A minibinder against a bacterial VanZ-like protein

The target was a bacterial protein containing a VanZ-like domain. Its site was a largely helical, hydrophobic surface with polar and charged residues at either end. Every structure and binding outcome described here was computed, not measured.

Target sequence: MRVVLRWLPALLTGLFIFWLSSQTGPQLKQVGLDKDEIHIVGHFWMFFVLSVCLYRAIKNPFIAVLISFIYAVTDEYHQTFVFGRSASLKDLLNDTLSASAAALLIWKSYPKLPKILKNWLSV

Starting binder, 66 residues: SSKEYMTQIFILYGLIMIAEALIVASEGDPELQRYYIREFIRLVIEIIEKMKEYHEAAPEEIAANQ

Here is the predicted structure of the unmutated complex.
Amino acid sequence: MRVVLRWLPALLTGLFIFWLSSQTGPQLKQVGLDKDEIHIVGHFWMFFVLSVCLYRAIKNPFIAVLISFIYAVTDEYHQTFVFGRSASLKDLLNDTLSASAAALLIWKSYPKLPKILKNWLSV
Amino acid sequence: SSKEYMTQIFILYGLIMIAEALIVASEGDPELQRYYIREFIRLVIEIIEKMKEYHEAAPEEIAANQ
Repeated sequence: MRVVLRWLPALLTGLFIFWLSSQTGPQLKQVGLDKDEIHIVGHFWMFFVLSVCLYRAIKNPFIAVLISFIYAVTDEYHQTFVFGRSASLKDLLNDTLSASAAALLIWKSYPKLPKILKNWLSV
Repeated sequence: SSKEYMTQIFILYGLIMIAEALIVASEGDPELQRYYIREFIRLVIEIIEKMKEYHEAAPEEIAANQ
């Protein structure tokens, strides 16, 4: 039971990223999520959150980044099958940089993190 | 509509993540857990009511077809 709880945020975040990547180019345009700045910020935020959730599940920042990178590659591959979407090296680099920033923050700044976040991370 | 559907999924993801965080934050404190459950239910009800108001204020099919 505790293993499922530790993984739940990572799984939910991964499913949410997959759902976003399944939206067609026109669907994203309808809601304004196709704009370059929003797209870059959205990717950064989602993979930052994913990396944090993976750290919670695995307790190893390097493995969290590795899995986040692998997921980012599969996400870009998945997008080649979605109408109006394509694989983007820029997105892959942004995703990996985001995941790395999250891991670095946790690894180097853990004592300075808010208590509520440390409690959540230590589940 | 497509916009409504996407909004509902964003909200659902957010609510599930909030619920998980509240469960963790209230572990071992039954009084706090009861408080968080009540506040979470109130949040869900408010969101449902906001979604109903939005749908009624812009009833795409019903108003256009009446």

The binder initially lay along the site by its first helix. Mutations were made to the best design so far, called the parent, and judged against it.

Round 1 combined S2A, L43N and E53K, and predicted binding was reduced. No reliable pose emerged. Alanine could not keep Ser2's hydrogen bond to target Gln30, while Leu43 and Glu53 had made no steady target contact. An effect on the binder's own fold was also possible, and the causes could not be separated.

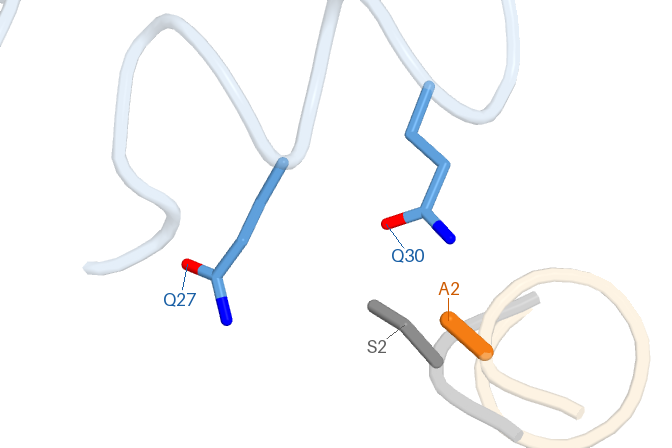
S2A is shown near target Gln27 and Gln30, with the old side chain gray, the new one orange and target residues blue. Throughout, dashed lines are the polar contacts of just the one model drawn; the text counts only contacts that most of the models share.

In round 2, K3A, F10Y and E20D together outperformed the parent in silico and were carried forward. Ala3 still touched target Val31. Tyr10 kept target Phe16 and Leu20 but lost Trp19 and Leu33. Asp20 retained the salt bridge to target Arg56 and hydrogen bond to Trp120, but no longer reached Leu5. Elsewhere, binder Met6 gained Leu33 and Phe40 gained Leu8 and Leu12, while Tyr5, Tyr13 and Ile16 lost some packing. No single mutation could be credited.

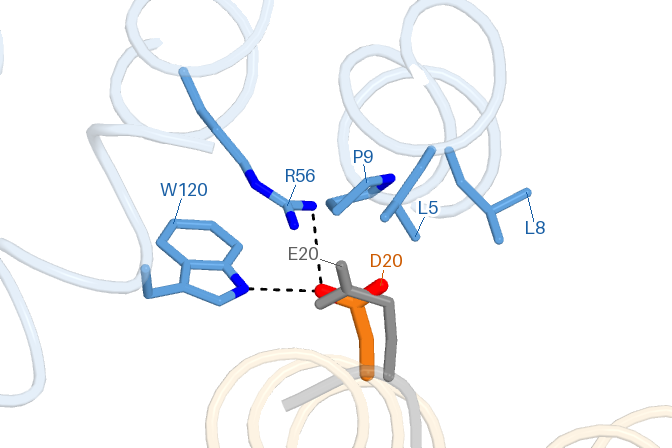
E20D is shown with target Leu5, Pro9, Arg56 and Trp120.

Round 3 tested Y13D, a far poorer predicted binder. Tyr13, in the first helix, had packed against target Thr13, Phe16 and Met46 and hydrogen-bonded to Thr13. The variant had no dependable pose, probably because a short, charged side chain could neither cover this hydrophobic patch nor be buried cheaply.

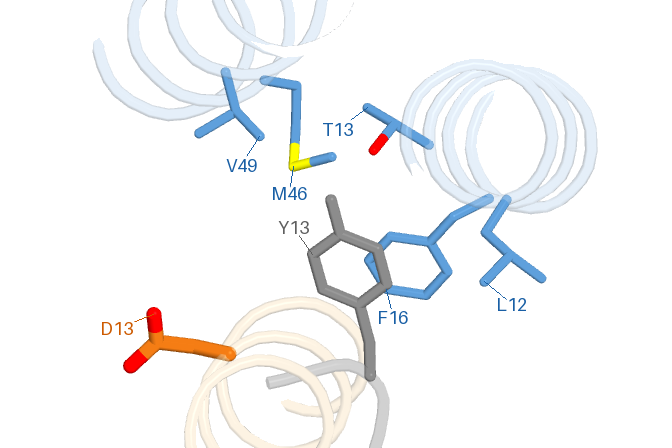
Y13D is overlaid on the parent's pose near target Thr13, Phe16 and Met46.

With Y10Q, I16A and F40H in round 4, the modelled interface deteriorated sharply. Tyr10 had rested on target Phe16 and Leu20, second-helix Phe40 on Leu8 and Leu12, and Ile16 had only grazed Leu12. All three replacements offered less hydrophobic surface, which may explain why the binder could not be placed with confidence.

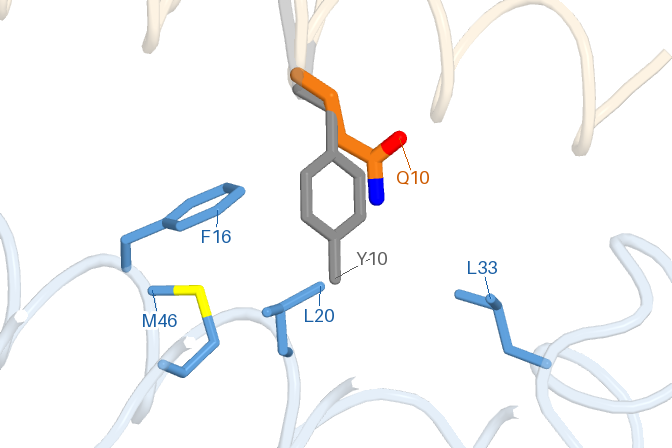
Y10Q is overlaid on the parent's pose near target Phe16 and Leu20.

Y54A, in round 5, underperformed in silico. From the second helix, Tyr54 had packed against target Trp19 and Gln23 and hydrogen-bonded to the latter. Alanine made no steady contact and the pose shifted, with binder Tyr10 losing Leu20 and Phe40 losing Leu8. New contacts from Tyr5 and Met6 apparently did not compensate for the missing ring.

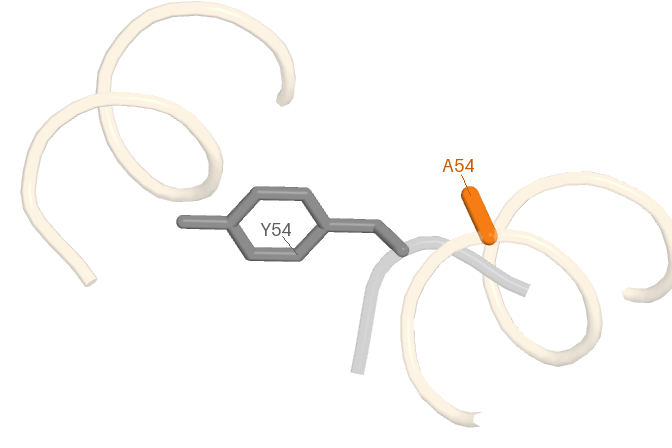
Y54A is shown with the old binder laid onto the new pose and no target residue close enough to draw.

Round 6 introduced I16Y, M17I and M51Q, which were expected to reduce affinity greatly. Ile16 had brushed target Leu12, Met17 had lain on Pro9, and second-helix Met51 on Phe16 and Trp19. No credible pose remained. Added bulk at 16, branching at 17 or a polar amide beside the target's rings could each have contributed.

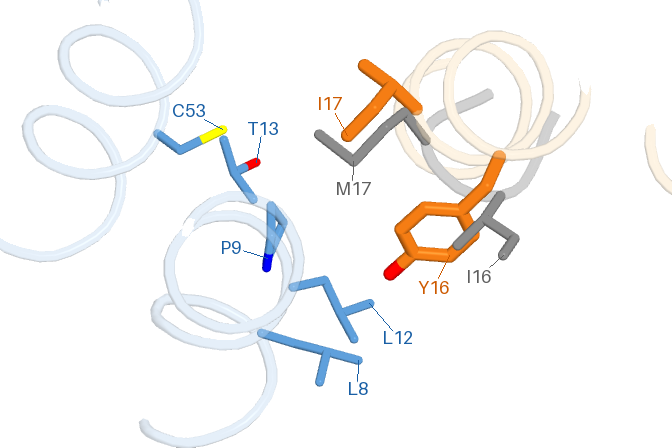
I16Y and M17I are shown near target Pro9 and Leu12.

Predicted binding was also reduced by M17T, F40W and E61R in round 7. The shorter Thr17 lost target Pro9, whereas Trp40 kept Leu8 and Leu12, and Arg61, in the third helix, packed more closely against Gln30. The lost contact was a plausible cause, though it was not tested alone.

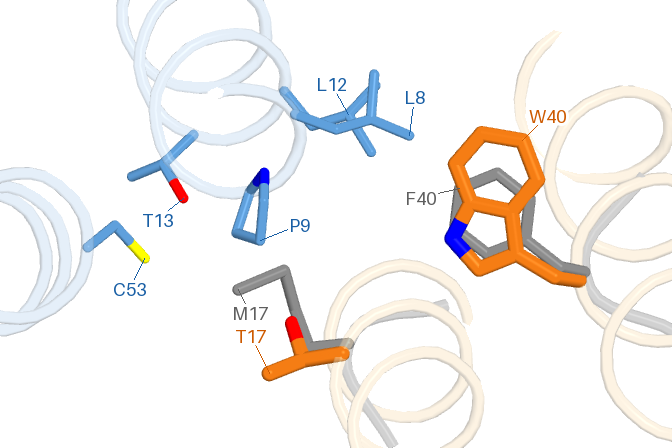
F40W and M17T are shown near target Leu8, Pro9 and Leu12.

Round 8 made D20E, and predicted binding improved greatly, so this design became the parent. Both acids paired with target Arg56, hydrogen-bonded to Trp120 and touched Pro9, but glutamate also reached Leu5. Binder Met17 gained Leu12, while Tyr54 lost its packing on Gln23. The extra methylene probably let the carboxylate meet its partners while the chain covered nonpolar surface. The reversal also suggested that round 2 had owed its gain to K3A, F10Y or both.

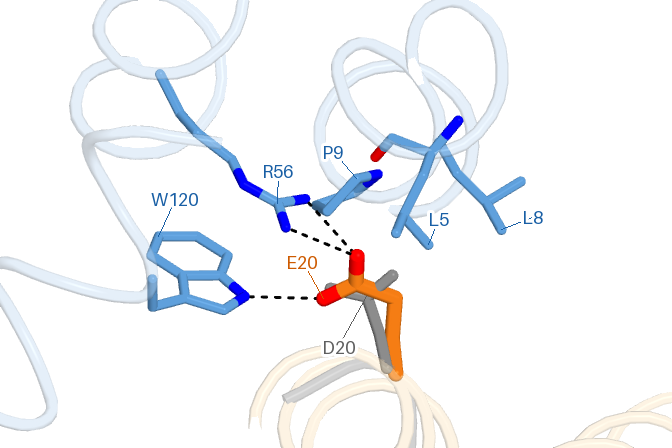
D20E is shown with target Leu5, Pro9, Arg56 and Trp120.

A58T left predicted binding essentially unchanged in round 9, and the parent was kept. In a binder loop, Ala58 had grazed target Gln30, whereas threonine packed against Gln27. This peripheral contact seemed to add little.

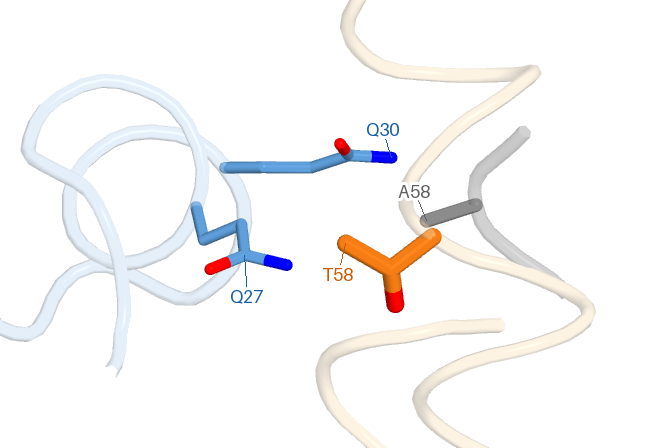
A58T is shown near target Gln27 and Gln30.

Round 10 joined S2Y, M6Q and I9M to give a much poorer predicted binder. Ser2 had hydrogen-bonded to target Gln30, Met6 had nestled among Trp19, Val31 and Leu33, and Ile9 had lain on Phe16 and Trp19. No trustworthy pose was found. Polar glutamine in hydrophobic surroundings was a likely liability, although either accompanying mutation could have mattered.

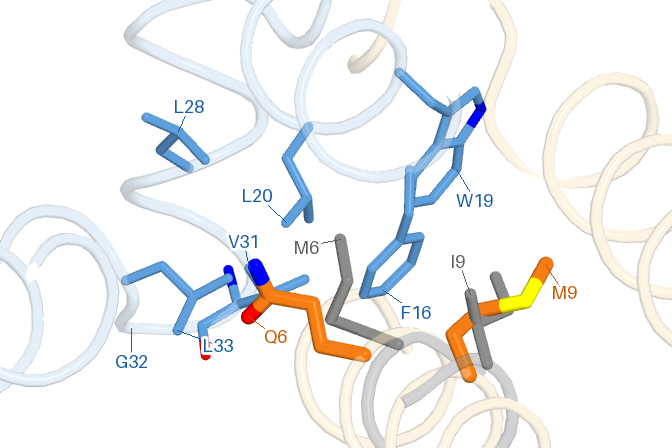
M6Q and I9M are overlaid on the parent's pose near target Phe16, Trp19, Val31 and Leu33.

In round 11, Y13F, Y54F and H55N performed about as well as the parent in silico and were not adopted. Both phenylalanines gave up hydrogen bonds but packed more widely, Phe13 adding target Leu12 and Phe54 adding Gln23, Gln27 and Val31. Asn55 stayed marginal, and binder Ala3 and Glu20 lost some packing. The rings thus appeared more important than their hydroxyls.

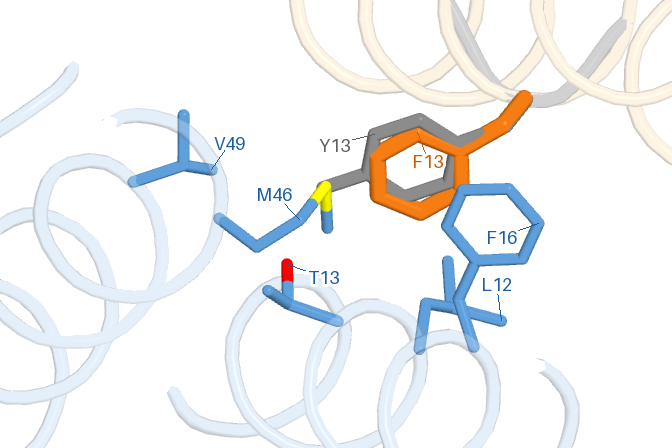
Y13F is shown with target Leu12, Thr13, Phe16 and Met46.

H55N alone, in round 12, was not expected to alter affinity, and the parent stood. Both side chains, in the second helix, only skimmed target Trp19, Gln23 and Gln27. Binder Ser2 lost its hydrogen bond to Gln30 while Glu61 gained one.

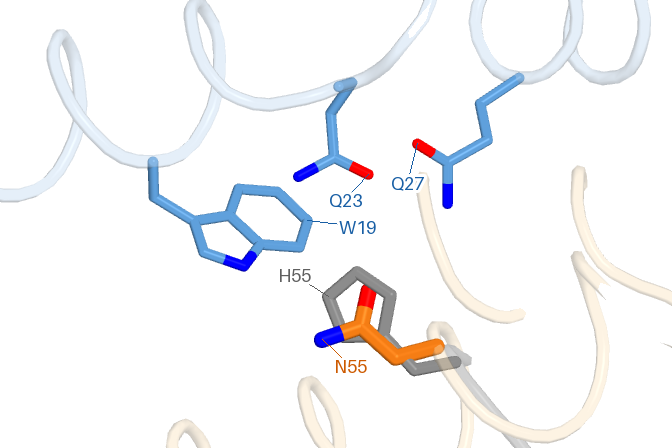
H55N is shown near target Trp19, Gln23 and Gln27.

Round 13 tried R34E, with predicted binding again unchanged and the parent retained. Neither residue at this second-helix position steadily touched the target, which probably explained the tolerance of a charge reversal. The bond from binder Ser2 to target Gln30 again disappeared, suggesting that it was dispensable.

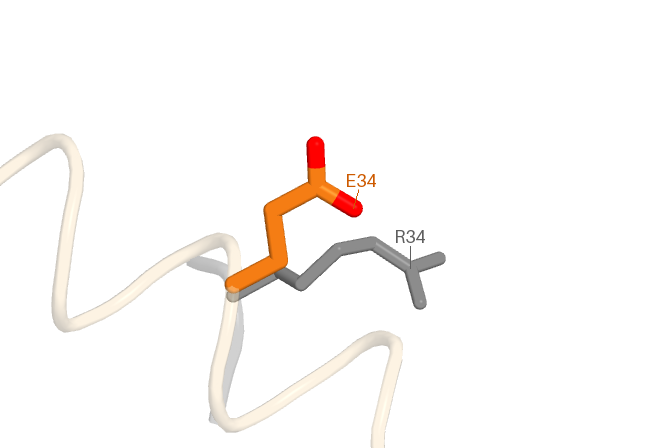
R34E is shown with no target residue close enough to draw.

The modelled interface deteriorated with Y10F, K52P and E60K in round 14. Phe10 kept target Phe16 and Leu20 and added Trp19, while positions 52 and 60 remained out of steady contact. Binder Tyr5 and Ile16 gained contacts as Ala3, Met6 and Met17 lost some. These exchanges did not clearly explain the result. Proline may have disturbed the second helix, so the loss could not be assigned to Y10F.

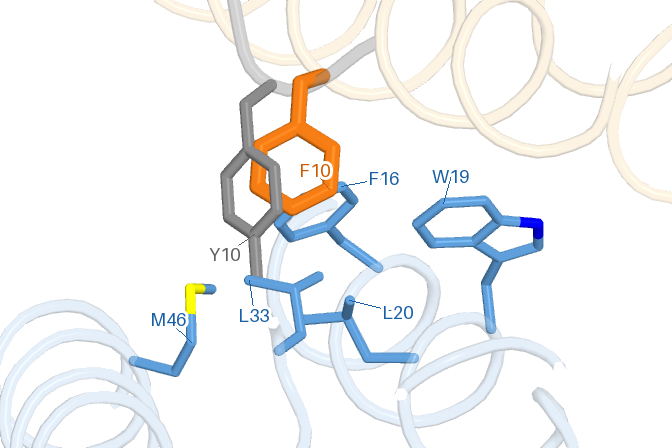
Y10F is shown with target Phe16, Trp19 and Leu20.

Round 15 brought Y13N, M17T and V24I, which badly underperformed in silico. Their orientation on the target could not be established. Tyr13 had covered target Thr13, Phe16 and Met46, Met17 had covered Pro9 and Leu12, and Val24 had met Leu5, Trp120 and Val123. Small polar residues at 13 and 17 probably removed needed packing, consistent with rounds 3 and 7, while the effect of Ile24 remained unknown.

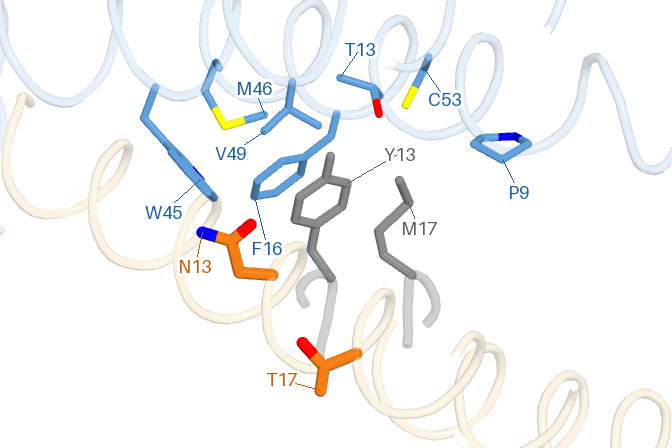
Y13N and M17T are overlaid on the parent's pose near target Pro9, Thr13, Phe16 and Met46.

In round 16, Y54F left predicted binding about the same and was not kept. Phenylalanine lost the hydrogen bond to target Gln23 but packed against Trp19, Gln23 and Val31, and binder His55 now hydrogen-bonded to Gln23. Set beside Y54A, this suggested that the ring was the useful feature.

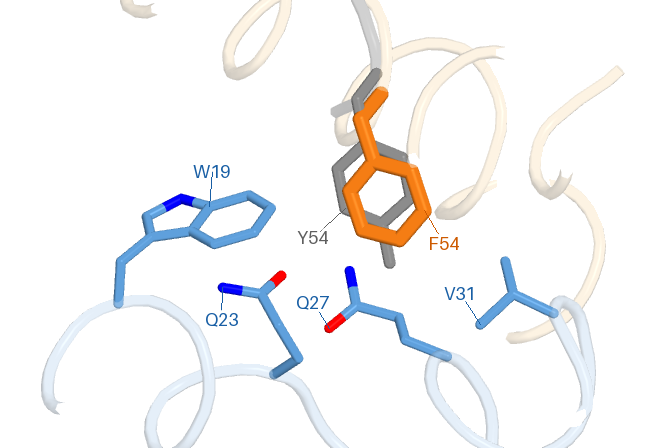
Y54F is shown with target Trp19, Gln23 and Val31.

The best design came from round 8. It differed from the start only by K3A and F10Y, had a confidently modelled interface, and was a far better predicted binder.

Final sequence: SSAEYMTQIYILYGLIMIAEALIVASEGDPELQRYYIREFIRLVIEIIEKMKEYHEAAPEEIAANQ

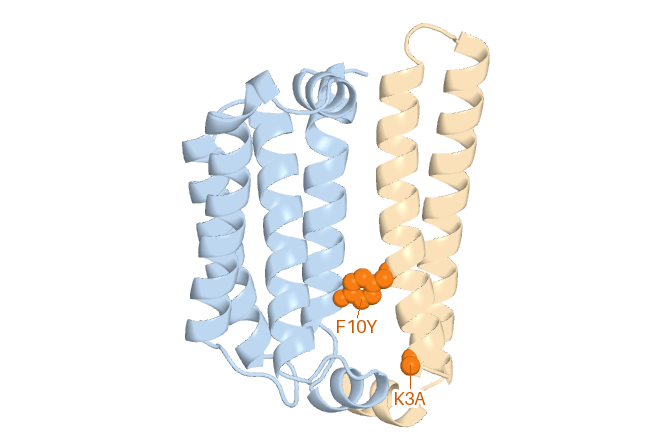
The whole complex is shown with the target pale blue, the binder pale orange and the side chains changed from the start as orange spheres.

For this target, the predictions favored a hydrophobic helical face anchored by an acid. The clearest preferences were glutamate over aspartate at binder position 20, facing target Arg56 and Trp120, and aromatic rings at 13, against Phe16 and Met46, and at 54, against Trp19. Either tyrosine or phenylalanine served at those two positions. Ala3 and Tyr10 were favored as a pair. Binder Met6, Ile9, Met17, Val24, Phe40 and Met51 completed the nonpolar face, though they were only changed in combination, and Glu27's salt bridge to target Arg2 went untested. Positions 34, 55 and 58 tolerated the changes tried. The predictions argued against small or polar replacements on the hydrophobic face, against shortening the acid and, less certainly, against proline within the second helix.